Side-chain replacements in a minibinder against a Sphingomonas SMI1/KNR4 family protein

The surface covered by the binder is assembled from helices, strands and loops of an SMI1/KNR4 family protein from Sphingomonas, and mixes aromatic, aliphatic and polar side chains. The binder has 87 residues. All structures and binding effects described here come from computation, and none is a laboratory measurement.

Target sequence, possibly one domain of the protein: MGWFSGGKKRTDQTRAIFSRHVDGDFTLYPLGEGNATEAEVQALGKSLGVRFPDEFIDHVSGEFPGAIVLAAERVWPRPQPLQVAPFWQFLYGVHSFTPLTTSEDWMRMDVVGSQFQSQTGHAAVPILKRIGDANVYCADSEGHILEFDHEMNTLEPIELGFWALLEREVCELVERKNRLIAERDRTA

Starting binder sequence: GKRTLRLYDPEEGEYLIIEKDSYFDLVLFLLNQSPGTLERILELAYEDDPEWVEEFAEENGFDLDNLSYNQKAAVIAAYAQYQSEQQ

Every replacement is in the binder. Each variant is built on and compared with the current lead, initially the starting design, for which no reliable bound position is predicted.

Our calculations indicate that L28→K, in the binder's first helix, disfavors complex formation. It exchanges a hydrophobic side chain for a positive one, but neither design docks reliably, so contacts cannot explain the result.

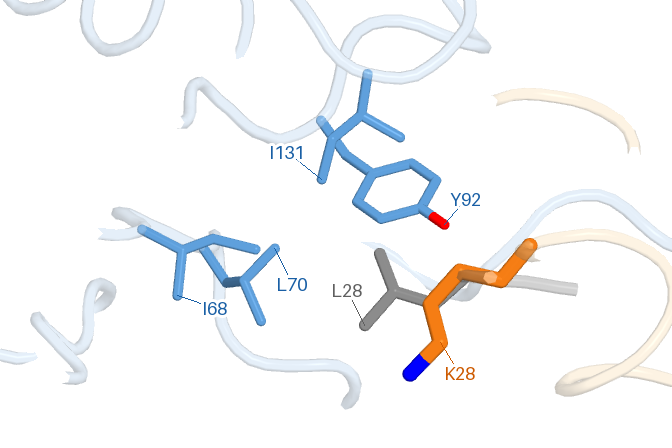
L28→K near target I68, L70, Y92 and I131, with the old side chain gray, the new one orange and target residues blue. Only one of the repeated predictions is pictured each time, with dashes for its possible hydrogen bonds; the text goes by what most predictions agree on, which may be fewer bonds.

With Y23→I + N32→F, both in the first helix, the current lead is predicted to remain the better binder. Both positions become more hydrophobic, yet the placement stays uncertain and their effects cannot be separated.

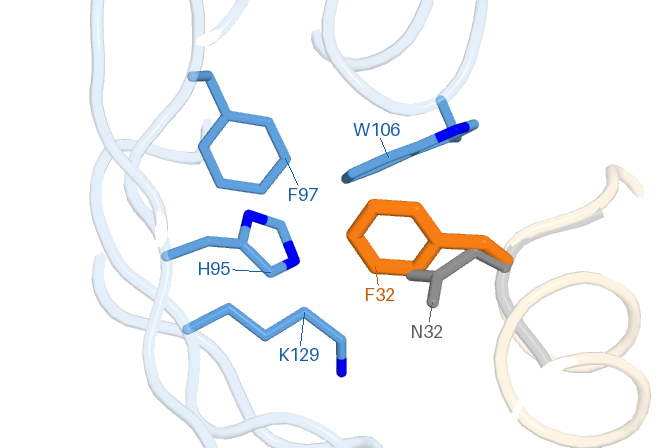
N32→F near target H95, F97, W106 and K129, with the old binder laid onto the new pose.

Predicted binding goes down with S34→P, in the loop after the first helix. Proline removes a hydroxyl and restricts the backbone, but without a dependable model of the complex it is unclear whether either matters.

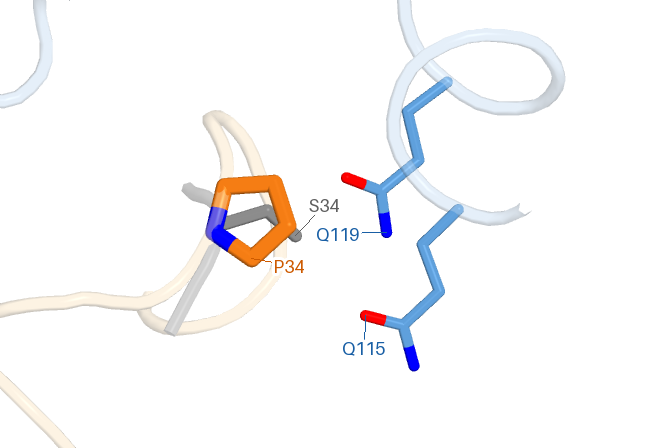
S34→P near target Q115 and Q119.

The calculations indicate that L31→R + N60→Q disfavors association. The pair puts a long, positive side chain in the first helix and lengthens an amide in the third. Docking remains unresolved, leaving the cause unknown.

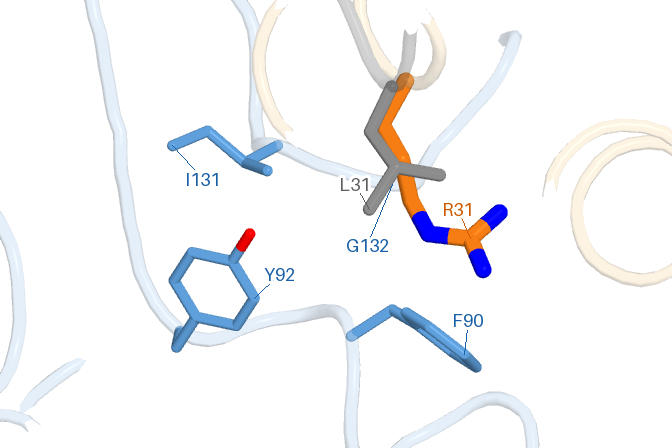
L31→R near target F90, Y92, I131 and G132.

If L28→P + T37→S is introduced, the current lead is expected to bind better than the variant. Proline may disturb the first helix, while serine removes a methyl group from the second. Again there are no trustworthy contacts to compare.

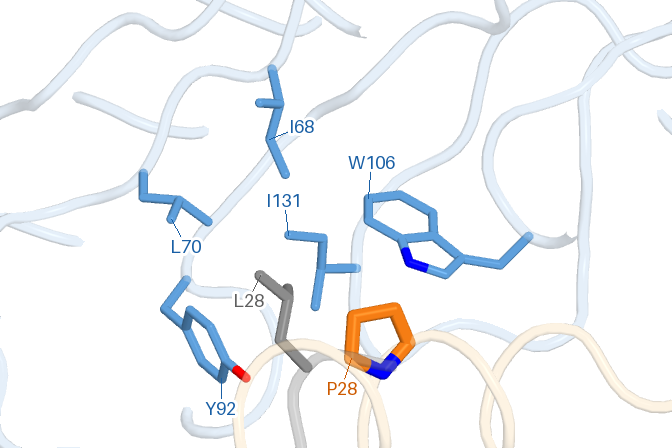
L28→P near target I68, L70, Y92, W106 and I131.

Predicted binding rises sharply with G36→W, in the second helix, and this variant becomes the current lead. The binder now adopts a well-defined position, with the indole resting against target Q119, T120 and F148. Glycine offers no side chain here, so the large ring plausibly supplies an anchor. Replacing a flexible glycine may also steady the helix.

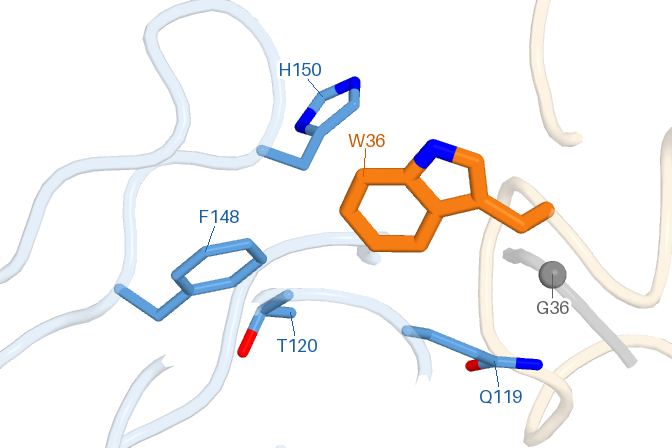
G36→W near target Q119, T120, F148 and H150.

Our calculations indicate that N32→Q + A77→M strongly disfavors complex formation. Binder N32 hydrogen-bonds to target H95 and lies against H95, W106 and K129. The longer glutamine keeps the bond but loses K129. In the fourth helix, methionine presses on target P81, which alanine only grazes, and elsewhere binder F24 loses target Y92. Either longer side chain could be shifting the fit.

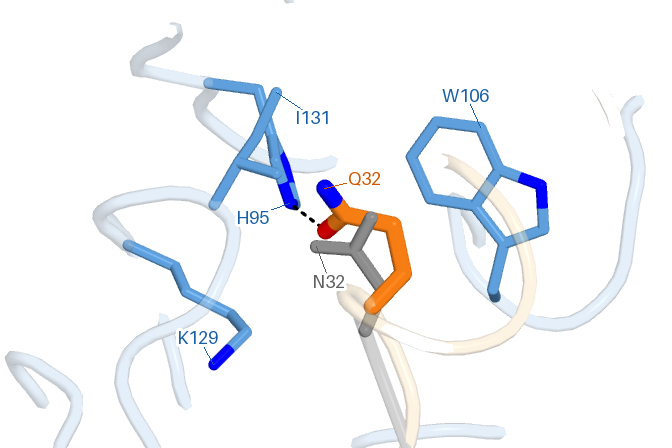
N32→Q near target H95, W106, K129 and I131.

Against N60→D + A77→V, the current lead is modelled as the better binder. Aspartate gives up the faint contact of N60 with target L82 and V84, nonpolar neighbors that offer a charge little compensation. Valine sits more fully against target P81, and binder F24 again leaves target Y92. Enlarging A77 has now accompanied two losses, although neither isolates it.

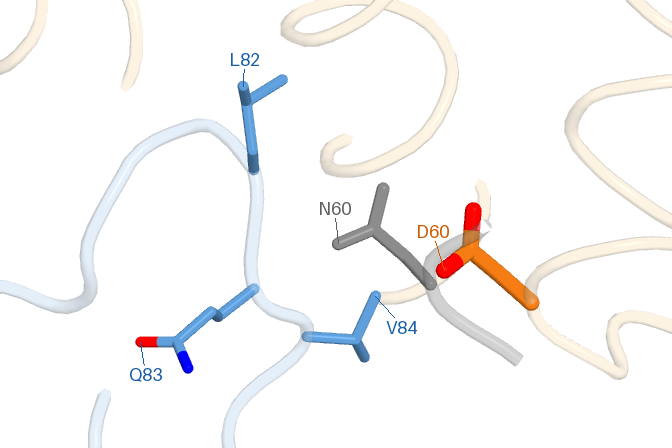
N60→D near target L82, Q83 and V84.

Computed binding falls steeply with N70→Y, in the fourth helix. Asparagine lies against target F87 and F90 and hydrogen-bonds to the backbone of G132. Tyrosine keeps both aromatic neighbors but bonds to the backbone of target A85 instead and reaches P86, while binder F24 loses target Y92. The ring may be too large to fit without disturbing the surrounding interface.

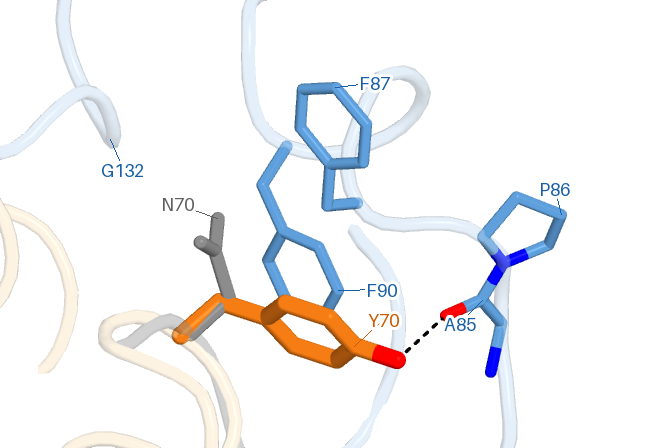
N70→Y near target A85, P86, F87, F90 and G132.

The calculations indicate that N60→Y + N70→Y disfavors association, though less severely than N70→Y alone. Binder Y60 turns a glancing contact with target L82 into a firmer one. Y70 touches target F87, F90 and G132 but lacks the asparagine's hydrogen bond. The added nonpolar contact at 60 may partly offset the bulk at 70.

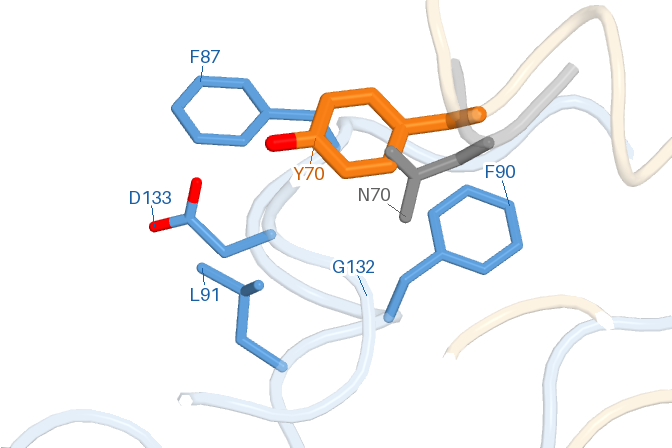
N70→Y, in the variant also carrying N60→Y, near target F87, F90, L91, G132 and D133.

With F29→Y + W36→Y, the current lead is predicted to be outperformed, and both replacements are carried forward. In the first helix, Y29 rests on target W106 as phenylalanine does. Y36 retains target Q119 and F148 but gives up T120. A smaller aromatic ring thus appears sufficient at 36, but the contacts do not explain the gain or show which tyrosine provides it.

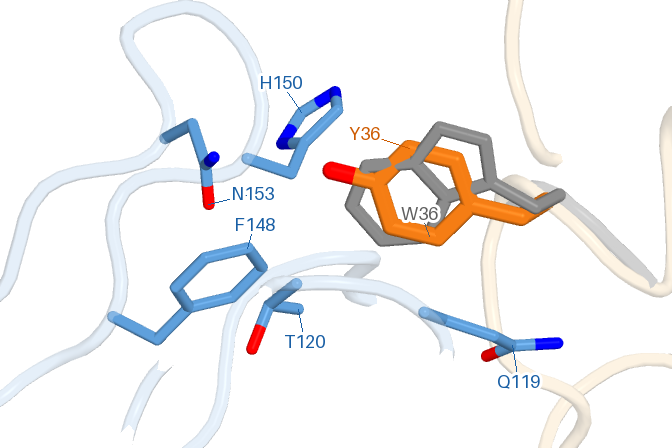
W36→Y near target Q119, T120, F148, H150 and N153.

Predicted binding drops sharply with L28→V + T37→K. In the lead, L28 nestles against target W106 and I131, and T37 hydrogen-bonds to target Q115 and Q119. The variant no longer docks reliably. Valine may be too short for the hydrophobic patch, or lysine too long to reproduce the threonine's bonds, and the two effects cannot be told apart.

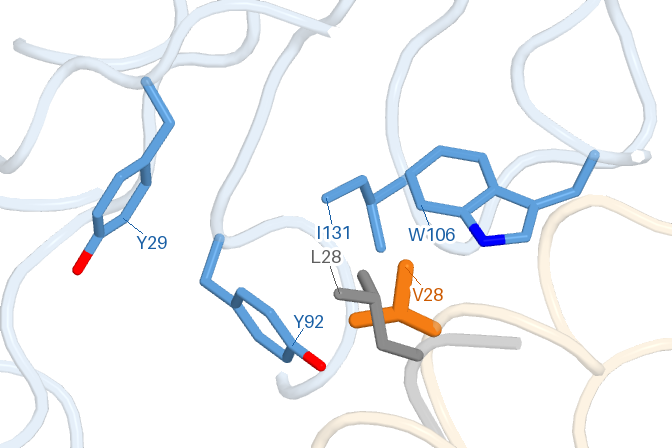
L28→V near target Y29, Y92, W106 and I131.

Our calculations indicate that N32→V + F62→V is roughly neutral toward complex formation, and the lead is retained. V32 lies against target H95 and W106, without the H95 hydrogen bond or the K129 contact. In a binder loop, V62 preserves the contact with target V84. Elsewhere, binder W52 gains target L82, F56 gains target V84, and N70 bonds to the backbone of target F87. The H95 bond therefore seems dispensable here, perhaps because these gains compensate.

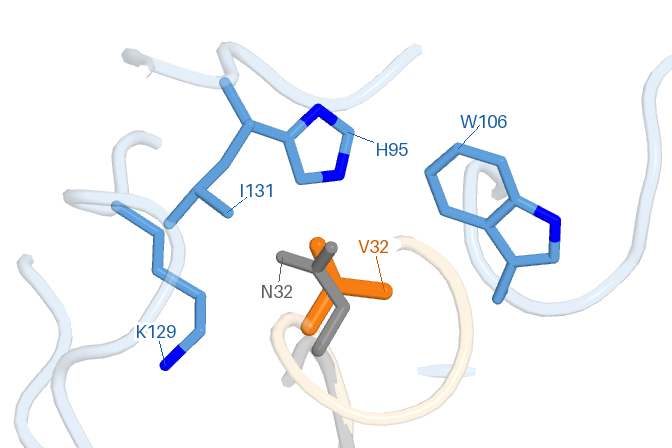
N32→V near target H95, W106, K129 and I131.

If Y23→L is made, the current lead is expected to remain the better binder. Both side chains touch target P81. Binder N70 gains a bond to the backbone of target F87, while binder F24 loses target Y92. Aromatic rings stack well against proline, so leucine may make a poorer version of the same contact.

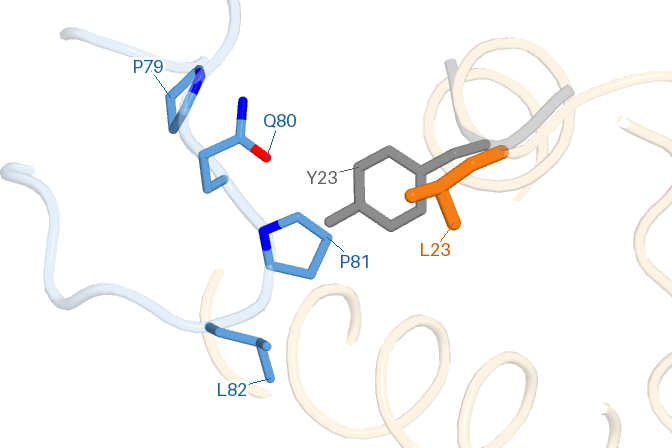
Y23→L near target P79, Q80, P81 and L82.

Computed binding stays about the same with N70→V, which is not kept. Valine maintains contact with target F87 and F90 but cannot form the side-chain hydrogen bond to the G132 backbone. Together with the tyrosine variants, this suggests that compact size matters more at 70 than that bond does.

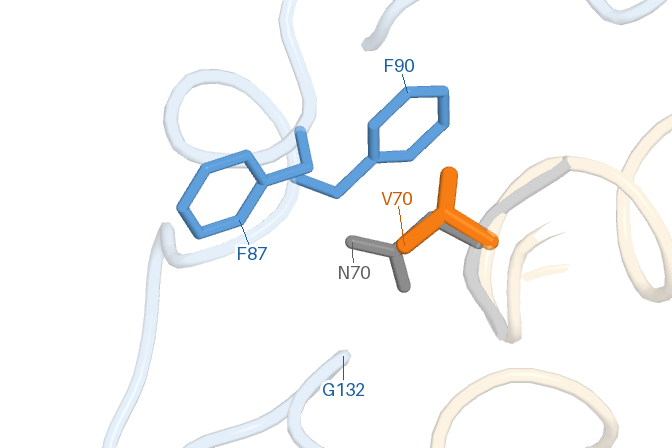
N70→V near target F87, F90 and G132.

The calculations indicate that N32→D + Y69→L strongly disfavors association. In the lead, N32 bonds to target H95 beside W106 and K129, while Y69, in the fourth helix, covers the target loop at G132, D133 and A134. The variant has no dependable bound position. Burying a charge at 32 may be costly, or leucine may cover the loop poorly, and either could account for the loss.

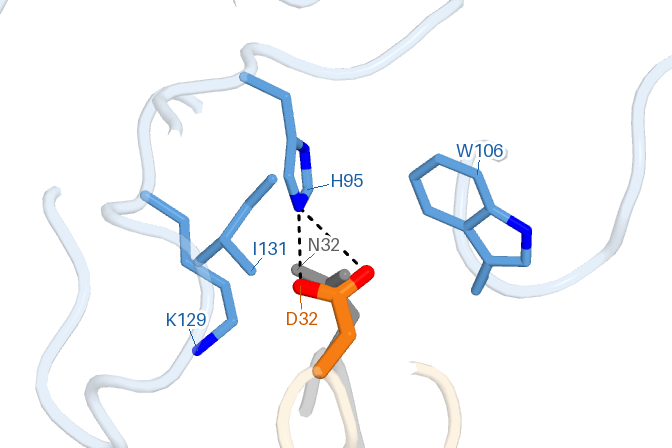
N32→D near target H95, W106, K129 and I131.

With R3→M + L31→D, the current lead is predicted to be surpassed, and both replacements are kept. Position 3, in the first strand, has no persistent target contact before or after. L31 touches target F90, Y92, I131 and G132. Aspartate gives up F90 and I131 but adds a hydrogen bond to Y92, still touching Y92 and G132 and keeping the backbone-to-backbone bond with G132. A short carboxylate suits a tyrosine hydroxyl, making this a plausible source of the gain, although an indirect effect of M3 is not excluded. Binder F24 loses target Y92 here too, so that loss alone is unlikely to explain the earlier declines.

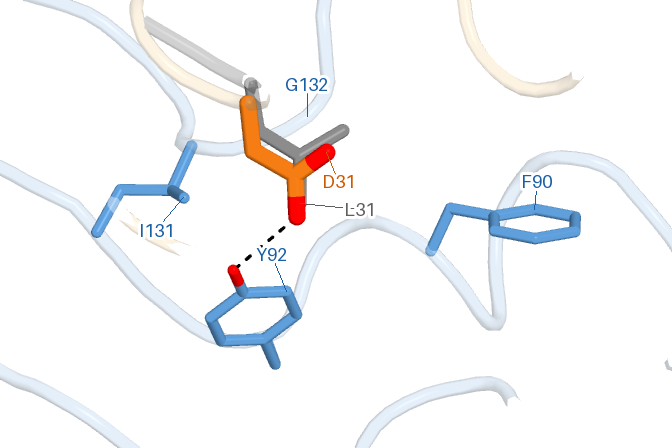
L31→D near target F90, Y92, I131 and G132.

This variant is the best design overall. It differs from the start by R3→M + F29→Y + L31→D + G36→Y, has a confidently modelled interface, and is predicted to bind far better.

Final binder sequence: GKMTLRLYDPEEGEYLIIEKDSYFDLVLYLDNQSPYTLERILELAYEDDPEWVEEFAEENGFDLDNLSYNQKAAVIAAYAQYQSEQQ

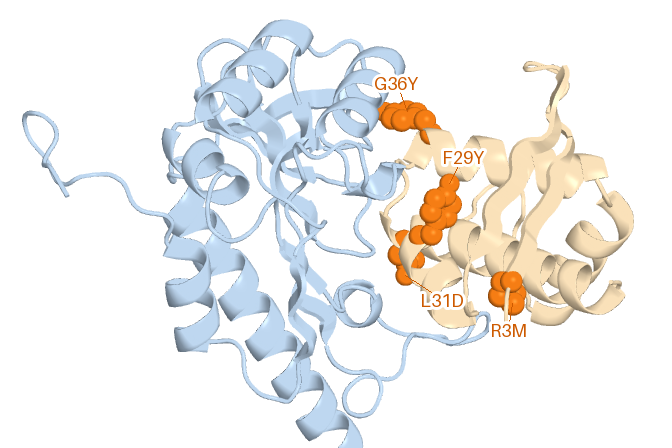
The whole final complex, with the target pale blue, the binder pale orange and side chains that differ from the start as orange spheres.

For this target, the predictions favor an aromatic residue at binder position 36, beside target Q119. Tryptophan there gives the clearest single gain, and tyrosine serves in the best design. Nearby, binder S34 and T37 hydrogen-bond to target Q119, T37 also bonds to Q115, and P35 rests on target A134 and H150.

Along the first helix, the models favor leucine at 28 against target L70, W106 and I131, an aromatic ring at 29 against W106, and aspartate at 31 bonded to Y92. Position 32, beside target H95, appears to suit a small, uncharged residue. At 23, tyrosine is preferred to leucine against target P81. The fourth helix appears best served by a compact asparagine or valine at 70 beside target F90, with Y69 retained over the G132 loop. Further contacts, not tested individually, include a salt bridge from binder K20 to target E104, binder F24 against target E73 and R78, F56 and N60 against target L82, and A74 against target P81.

The predictions argue against glycine at 36, lysine at 28, proline at 34, leucine at 23 and tyrosine at 70. They also discourage shortening L28, placing arginine at 31, enlarging or charging N32, and replacing T37, Y69 or A77, although these cautions rest only on paired replacements.